The starting design is a 93-residue minibinder that lies along an exposed strand of its target, bacterial ribosome-binding factor A. Every complex here is a model, and every binding outcome is a prediction drawn from it rather than a measurement.

Target: MKERKKYEIIKVLSEILEKFNIFENVVFTLVDVKLPKKGGYLKVFLSIFPESKAKQLISFFQKNEKSIRKELKENVYLRHLPAKIVFYQSFEFKEAEKVYRLLNKIKLGEK

Starting binder: MSEIEKIKKFLEKIIKSNPNFSVNFFPVDKDGERYYPLFNIGGEKLEVEVSKEVFILMRNLVEKAIKYRGSSEEVREEKIKDYLEKIIKILES

Folding the sequences together gives this model.
């Protein structure tokens, strides 16, 4: 997949998901997408906080995937519209505080 | 209003008003070095492209805001102010 198209899709899809989201007091990060071959599924990976809302948010987006996919088609050129969007939970940023402390330690020099 | 002042005002609102909110982040390039936060507080949105470092700080701030929603303003500010100060320092540099 061309990287430029991937990030165009990530941006458009993130805006669409924000529009569809009905849940408050939730943080999500669209970490990655994987484009299918012709007739396949678009895989979307979300990092979600708090963990207690993760399944609920994934289920909601999955329930609305047809509408989300239609809106995606209207806002980005896709050579082949995916047959379905499938949403997965990512744990990539679960340790955000640890990453912050590591970055802060590096900036303070040899510590 | 500058981008920095918009960010500061928005994040301070989270602390002071304890609003219901949602926030969505996404990367803008393949190296994951830049992020674009979308905040939705009472129908108000803030869209700003930030570095990965600022993204991590912002994510920590909003996670603490959610975690400590039931606490006093004083406790919420205590848990969050370090992140806010670091964010502003980086953005002003």
């Amino acid at each position: 997949m061309k990287e430029r198209k991937k990030y165009e899709i990530i941006k458009v899809l993130s805006e669409i998901l924000e529009k569809f989201n009905i849940f408050e007091n939730v943080v999500f990060t669209l970490v990655d997408v994987k484009l299918p071959k012709k007739g396949g599924y678009l895989k979307v990976f979300l990092s979600i906080f708090p963990e207690s809302k993760a399944k609920q948010l994934i289920s909601f987006f999955q329930k609305n995937e047809k509408s989300i996919r239609k809106e995606l088609k209207e806002n980005v050129y896709l050579r082949h519209l995916p047959a379905k969007i499938v949403f997965y939970q990512s744990f990539e940023f679960k340790e955000a505080e640890k990453v912050y402390r590591l970055l802060n330690k590096i900036k303070l020099g040899e510590k | 209003m500058s981008e920095i002042e918009k960010i500061k005002k928005f994040l301070e609102k989270i602390i002071k008003s304890n609003p219901n909110f949602s926030v969505n982040f996404f990367p803008v390039d393949k190296d994951g070095e830049r992020y674009y936060p979308l905040f939705n507080i009472g129908g108000e949105k803030l869209e700003v492209e930030v570095s990965k470092e600022v993204f991590i700080l912002m994510r920590n701030l909003v996670e603490k805001a959610i975690k400590y929603r039931g606490s006093s303003e004083e406790v919420r500010e205590e848990k969050i102010k370090d992140y806010l100060e670091k964010i502003i320092k980086i953005l002003e540099s």

The binder's first strand pairs with the target backbone from Val26 to Leu30. Binder Phe26 and Pro27 rest against the target helix bearing Tyr7, Ile10, Lys11 and Ser14, while the binder's second helix covers target Thr29, Phe49 and Phe93. Each step makes substitutions in the parent, the best binder so far.

## Step 1

Q: With valine 23 to isoleucine, phenylalanine 26 to methionine and asparagine 40 to glutamate, is predicted binding more or less avid?

A: Far less avid. Binder position 23 loses its backbone bonds to target Val26 and Phe28, gaining one to Thr29. Binder Met26 misses target Ile10, and Glu40 brings like charge near target Glu18. Any of these could contribute.

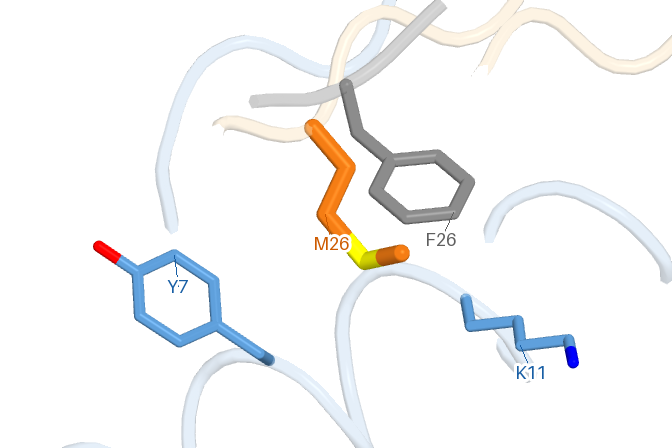
Phenylalanine 26 to methionine near target Tyr7 and Lys11, with the old binder overlaid on the new pose (old side chain gray, new orange, target blue). Each close-up shows one of several predicted models, with close polar atoms joined by dashes; the text follows the consensus of the predictions, so the two can differ.

## Step 2

Q: Does arginine 59 to valine compromise predicted recognition?

A: Yes, severely. Valine still touches target Phe93 but cannot make arginine's hydrogen bonds to target Thr29 and Ser47, and the pose shifts. A long polar side chain seems to suit this spot.

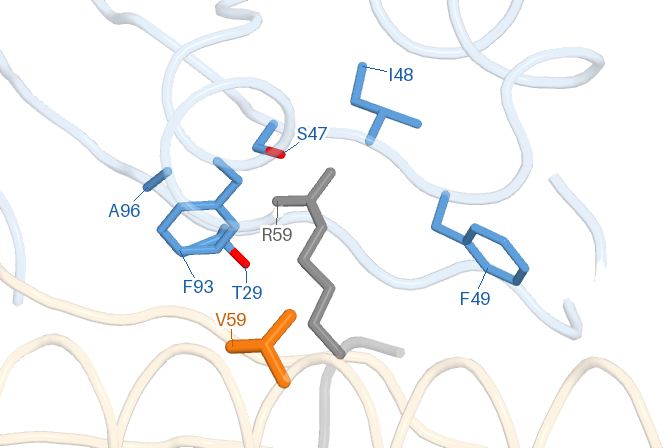
Arginine 59 to valine near target Thr29, Ser47 and Phe93.

## Step 3

Q: Would proline 19 to serine, asparagine 20 to isoleucine and phenylalanine 25 to leucine improve on the parent?

A: No, a setback is predicted. Binder Ile20 trades side-chain hydrogen bonding around target Glu24 and Asn25 for a backbone bond. Binder Leu25 loses the ring's packing on target Val27 and Thr29, and the backbone bond to Leu30.

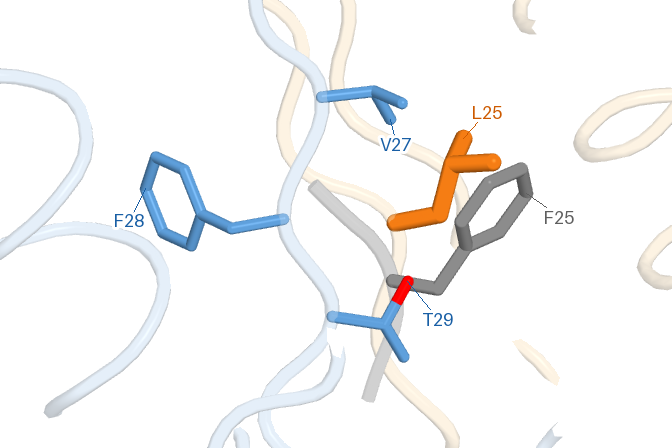
Phenylalanine 25 to leucine beside target Val27, Phe28 and Thr29.

## Step 4

Q: Would binding be better or worse after asparagine 24 to valine, glycine 32 to lysine and glutamate 63 to lysine?

A: Better, in the model, and this becomes the parent. Valine, which suits strands, keeps contact with target Phe28 and adds Ser14 and Glu18. Binder Lys32 and Lys63 form salt bridges with target Glu92 and Glu97, respectively. The credit cannot be divided.

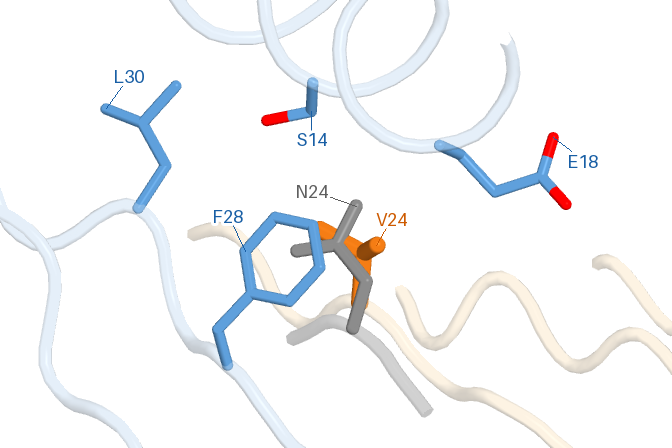
Asparagine 24 to valine among target Ser14, Glu18 and Phe28.

## Step 5

Q: Is the isoleucine 66 to threonine variant expected to bind more or less avidly?

A: Much less avidly. Threonine keeps target Phe49 and Pro50 but loses Asn25 and Val26. Being smaller and more polar, it probably fills this largely hydrophobic patch poorly.

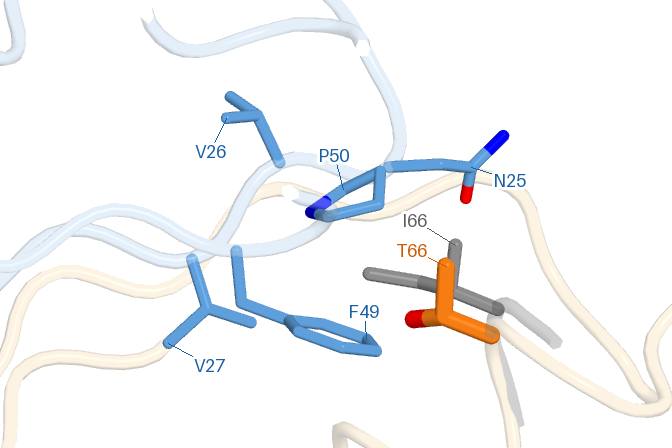
Isoleucine 66 to threonine near target Asn25, Val26, Phe49 and Pro50.

## Step 6

Q: Do asparagine 20 to serine, phenylalanine 25 to aspartate and proline 27 to valine compromise recognition?

A: Yes, a large loss is predicted. Binder Ser20 loses its hold on the target loop, Asp25 no longer pairs with the target backbone, and Val27 only grazes the helix that proline rested on.

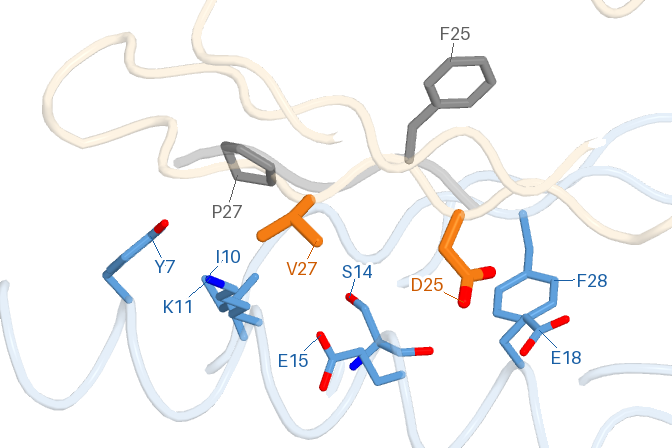
Phenylalanine 25 to aspartate and proline 27 to valine near target Tyr7, Ile10, Glu18 and Phe28.

## Step 7

Q: Would phenylalanine 21 to glutamine, phenylalanine 26 to glycine and leucine 38 to tyrosine give a better binder?

A: No, a major computed setback. Binder Gln21 loses the backbone bonds to target Asn25, and Gly26 has no side chain to cover target Ile10, Lys11 and Ser14. These losses seem to outweigh binder Tyr38's new hydrogen bond to target Glu18.

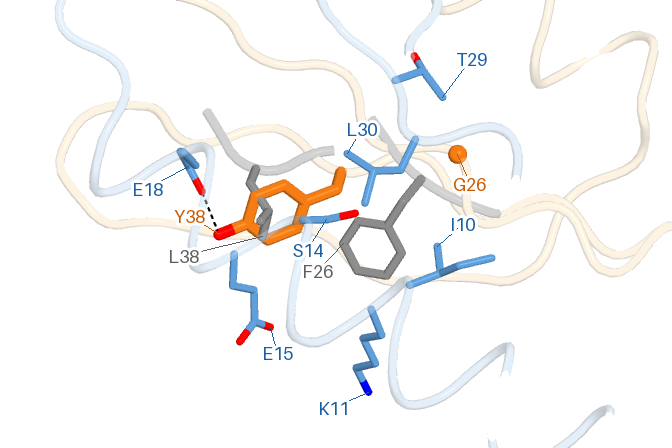
Phenylalanine 26 to glycine and leucine 38 to tyrosine near target Ile10, Lys11, Ser14 and Glu18.

## Step 8

Q: Is binding better or worse after phenylalanine 55 to methionine?

A: Better, as modelled, so it carries forward. Methionine keeps target Phe93 but gives up Thr29. Elsewhere, binder Leu38 and Asn40 gain target Glu18, and binder Glu47 forms a salt bridge with target Lys11. The flexible side chain may let the binder settle more closely.

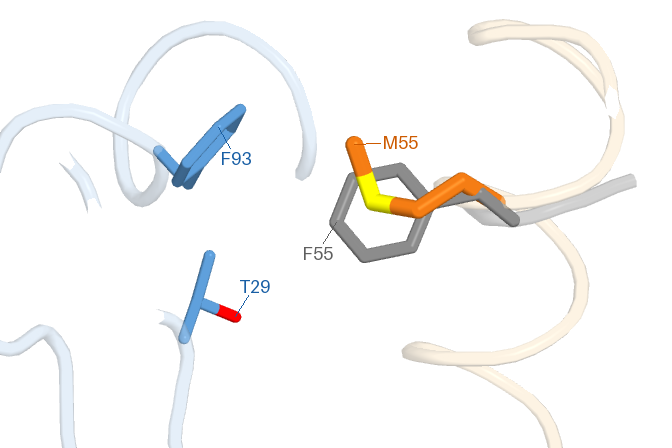
Phenylalanine 55 to methionine near target Thr29 and Phe93.

## Step 9

Q: Does leucine 38 to methionine make predicted binding more or less avid?

A: Less avid. Both residues lie against target Glu15 and Glu18, so local contacts offer no explanation, although binder Glu47 loses its salt bridge to target Lys11.

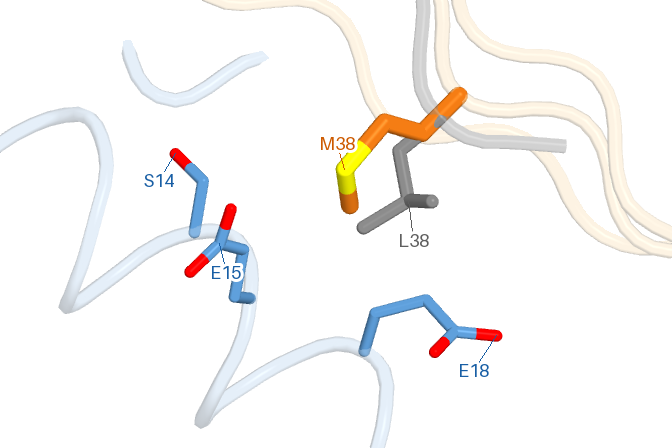
Leucine 38 to methionine beside target Ser14, Glu15 and Glu18.

## Step 10

Q: Do serine 22 to methionine, lysine 63 to histidine and arginine 69 to serine compromise recognition?

A: Yes, greatly, the model suggests. Binder Met22 adds no firm contact, the mostly neutral His63 loses the salt bridge to target Glu97, and Ser69 no longer reaches target Asn25.

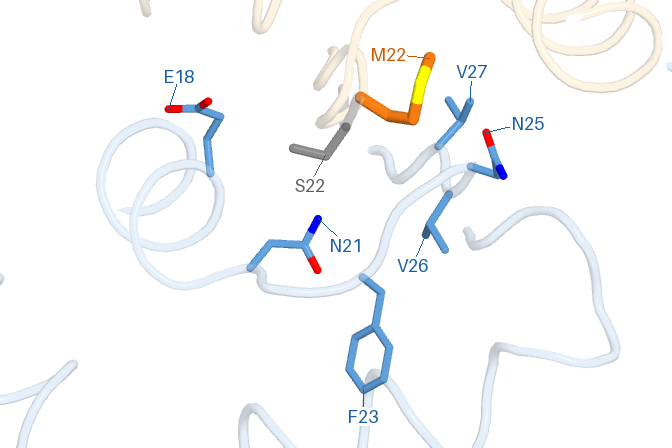
Serine 22 to methionine near target Glu18, Phe23 and Val26.

## Step 11

Q: Would valine 24 to asparagine, isoleucine 66 to arginine and arginine 69 to tyrosine improve on the parent?

A: No, a large setback is predicted. The model finds no reliable placement, so the new contacts are unknown. Putting a charge on the patch around target Val26 and Phe49 is one plausible cause.

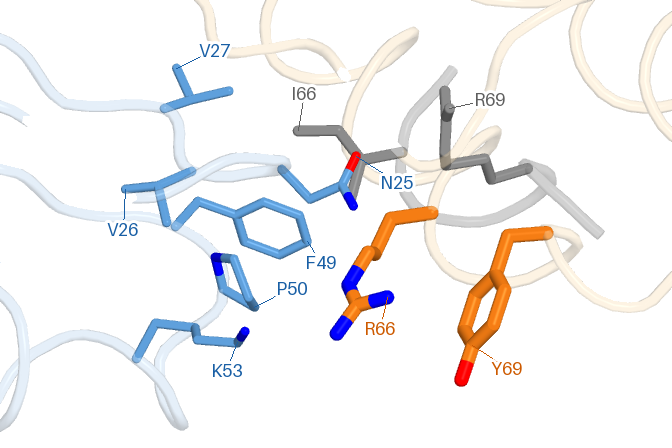
Isoleucine 66 to arginine and arginine 69 to tyrosine near target Asn25, Val26 and Phe49.

## Step 12

Q: Would binding be better or worse after glutamate 47 to arginine?

A: Worse, by prediction. Glutamate pairs with target Lys11 while sitting near target Glu15, and arginine reverses the attraction and repulsion. Pairing with the lysine appears more valuable.

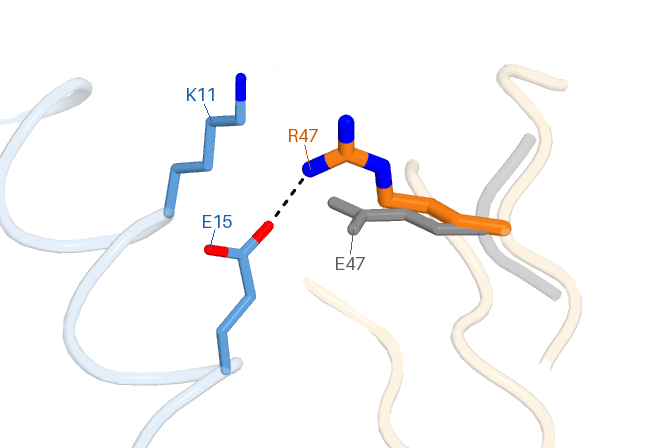
Glutamate 47 to arginine near target Lys11 and Glu15.

## Step 13

Q: With aspartate 29 to arginine, isoleucine 56 to aspartate and arginine 59 to isoleucine, is predicted binding more or less avid?

A: Far less avid. Binder position 29 stays peripheral, and Asp56 touches target Ala96. Binder Ile59 loses arginine's contacts with target Thr29, Ser47, Phe93 and Glu97 almost entirely, the likeliest cause given step 2.

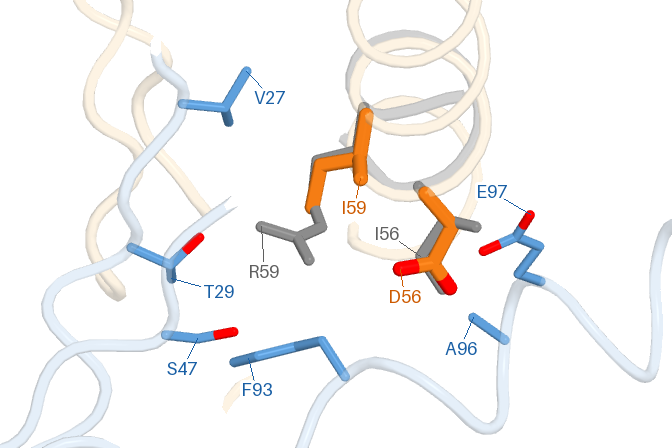
Arginine 59 to isoleucine and isoleucine 56 to aspartate near target Thr29, Ser47, Phe93 and Ala96.

## Step 14

Q: Do aspartate 29 to serine, methionine 58 to leucine and arginine 59 to valine compromise predicted recognition?

A: Yes, badly. Binder Ser29 gains a backbone hydrogen bond to target Tyr7, and Leu58 stays off the interface. Binder Val59 retains only target Phe93, again pointing to the missing arginine.

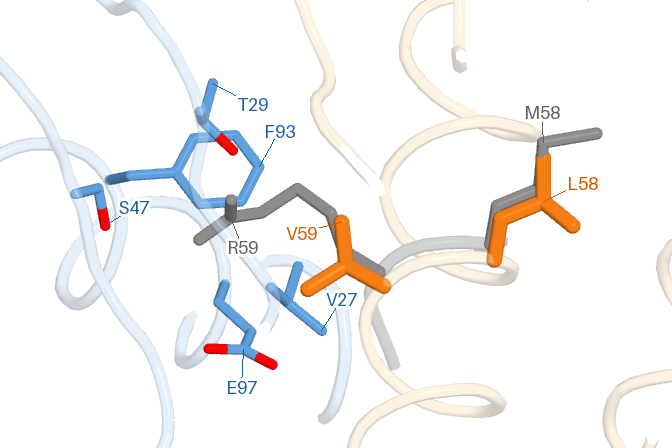
Arginine 59 to valine and methionine 58 to leucine, with target Thr29, Ser47, Phe93 and Glu97.

## Step 15

Q: Would phenylalanine 26 to tyrosine, proline 27 to glycine and aspartate 82 to serine give a better binder?

A: No, a steep decline is computed. Binder Tyr26 keeps the ring's contacts, and Ser82 gains target Leu108. Binder Gly27, however, loses firm packing on target Tyr7 and Ile10 and may loosen the strand.

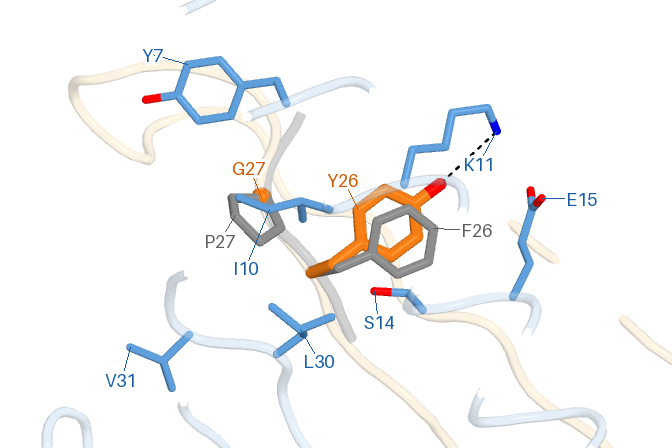
Phenylalanine 26 to tyrosine and proline 27 to glycine near target Tyr7, Ile10, Lys11 and Ser14.

## Step 16

Q: Is binding better or worse after phenylalanine 26 to tyrosine, lysine 30 to glutamate and isoleucine 56 to aspartate?

A: Better, the model predicts, making this the parent. Binder Tyr26 keeps its packing and adds a hydrogen bond to target Lys11. Binder Glu30 touches target Tyr7 and, despite like charge, Glu3, while Asp56 makes no lasting contact. No substitution can be singled out, but tyrosine's presence here casts more suspicion on glycine in step 15.

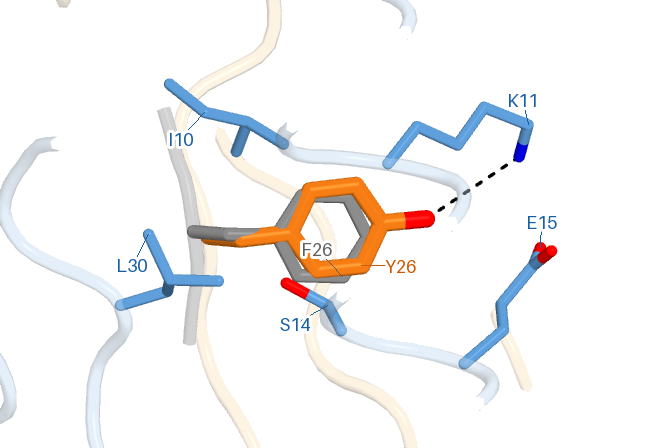
Phenylalanine 26 to tyrosine against target Ile10, Lys11 and Ser14.

## Step 17

Q: Is the valine 24 to phenylalanine variant expected to bind more or less avidly?

A: About equally, so the parent stays. The ring keeps target Glu18 and Phe28 and adds Leu17, Asn21 and Phe61. There is apparently room for it, but extra contact brings no clear gain.

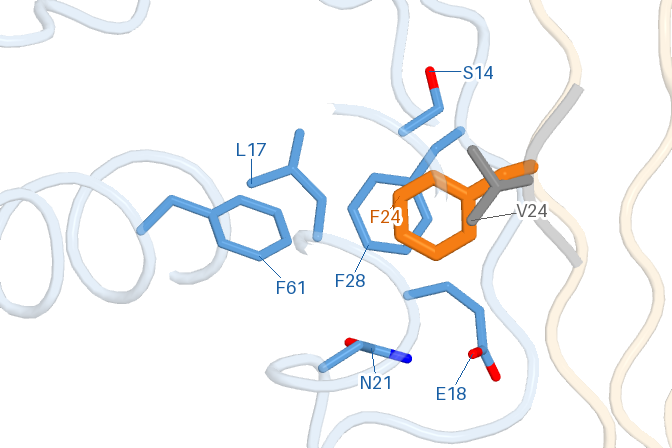
Valine 24 to phenylalanine among target Leu17, Glu18, Phe28 and Phe61.

## Step 18

Q: Do isoleucine 7 to leucine, lysine 9 to tyrosine and arginine 59 to valine compromise predicted recognition?

A: Yes, severely. Binder positions 7 and 9 lie off the interface. Binder Val59 loses target Phe93, and two bonds to target Lys11 disappear elsewhere. Arginine only packs against Phe93 in this parent, so its value may go beyond hydrogen bonding.

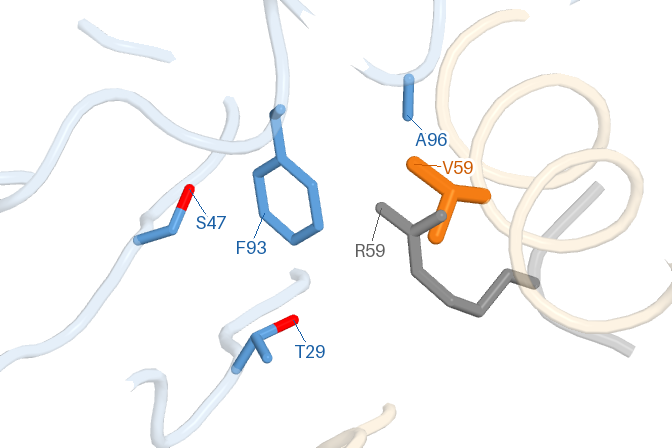
Arginine 59 to valine near target Thr29, Ser47 and Phe93.

## Step 19

Q: Would methionine 58 to leucine improve on the parent?

A: No, it is a lateral change in the model, and the parent stays. Neither residue holds the target, which suggests leucine was not the problem in step 14.

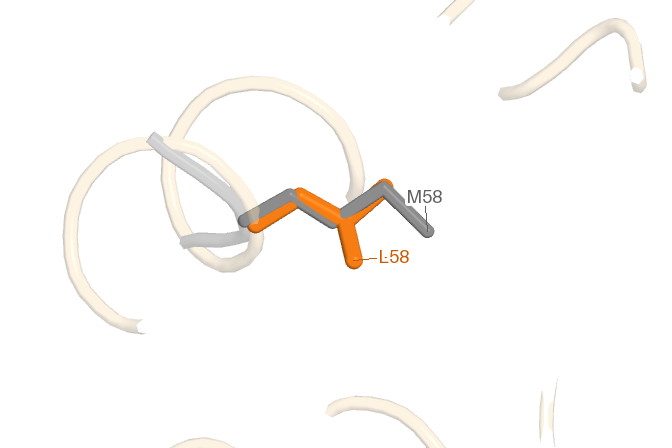
Methionine 58 to leucine, with no target residue close enough to show.

## What the target wants

The best design comes from step 16, carries the substitutions of steps 4 and 8 as well, and is predicted to bind far better than the start.

Final binder: MSEIEKIKKFLEKIIKSNPNFSVVFYPVDEDKERYYPLFNIGGEKLEVEVSKEVMDLMRNLVKKAIKYRGSSEEVREEKIKDYLEKIIKILES

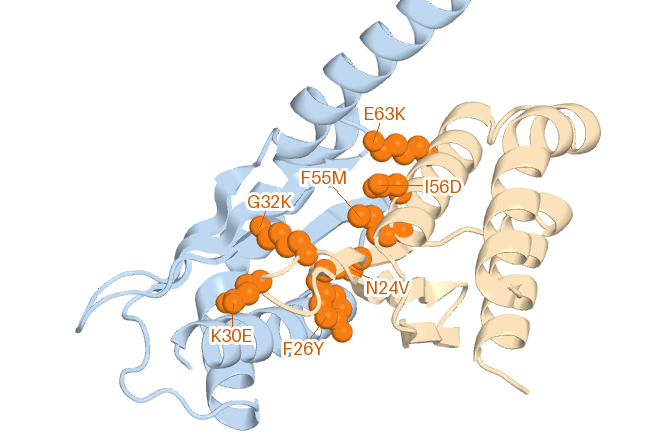
The final complex, with the target pale blue, the binder pale orange and side chains that differ from the start as orange spheres.

The predictions favor keeping binder Val23 and Phe25 paired with the target strand, and Asn20 and Phe21 bonded to the loop at target Asn25. Against the target helix, they favor an aromatic ring at binder position 26, proline at 27, leucine at 38 and glutamate at 47 facing target Lys11, while position 24 accepts valine or phenylalanine. Much of this evidence comes from grouped substitutions.

On the binder's second helix, single substitutions support long, charged Arg59 near target Phe93, hydrophobic Ile66 over target Val26 and Phe49, and methionine rather than phenylalanine at 55. The predictions argue against valine or isoleucine at binder position 59, polar residues at 66, arginine at 47 and glycine at 26 or 27.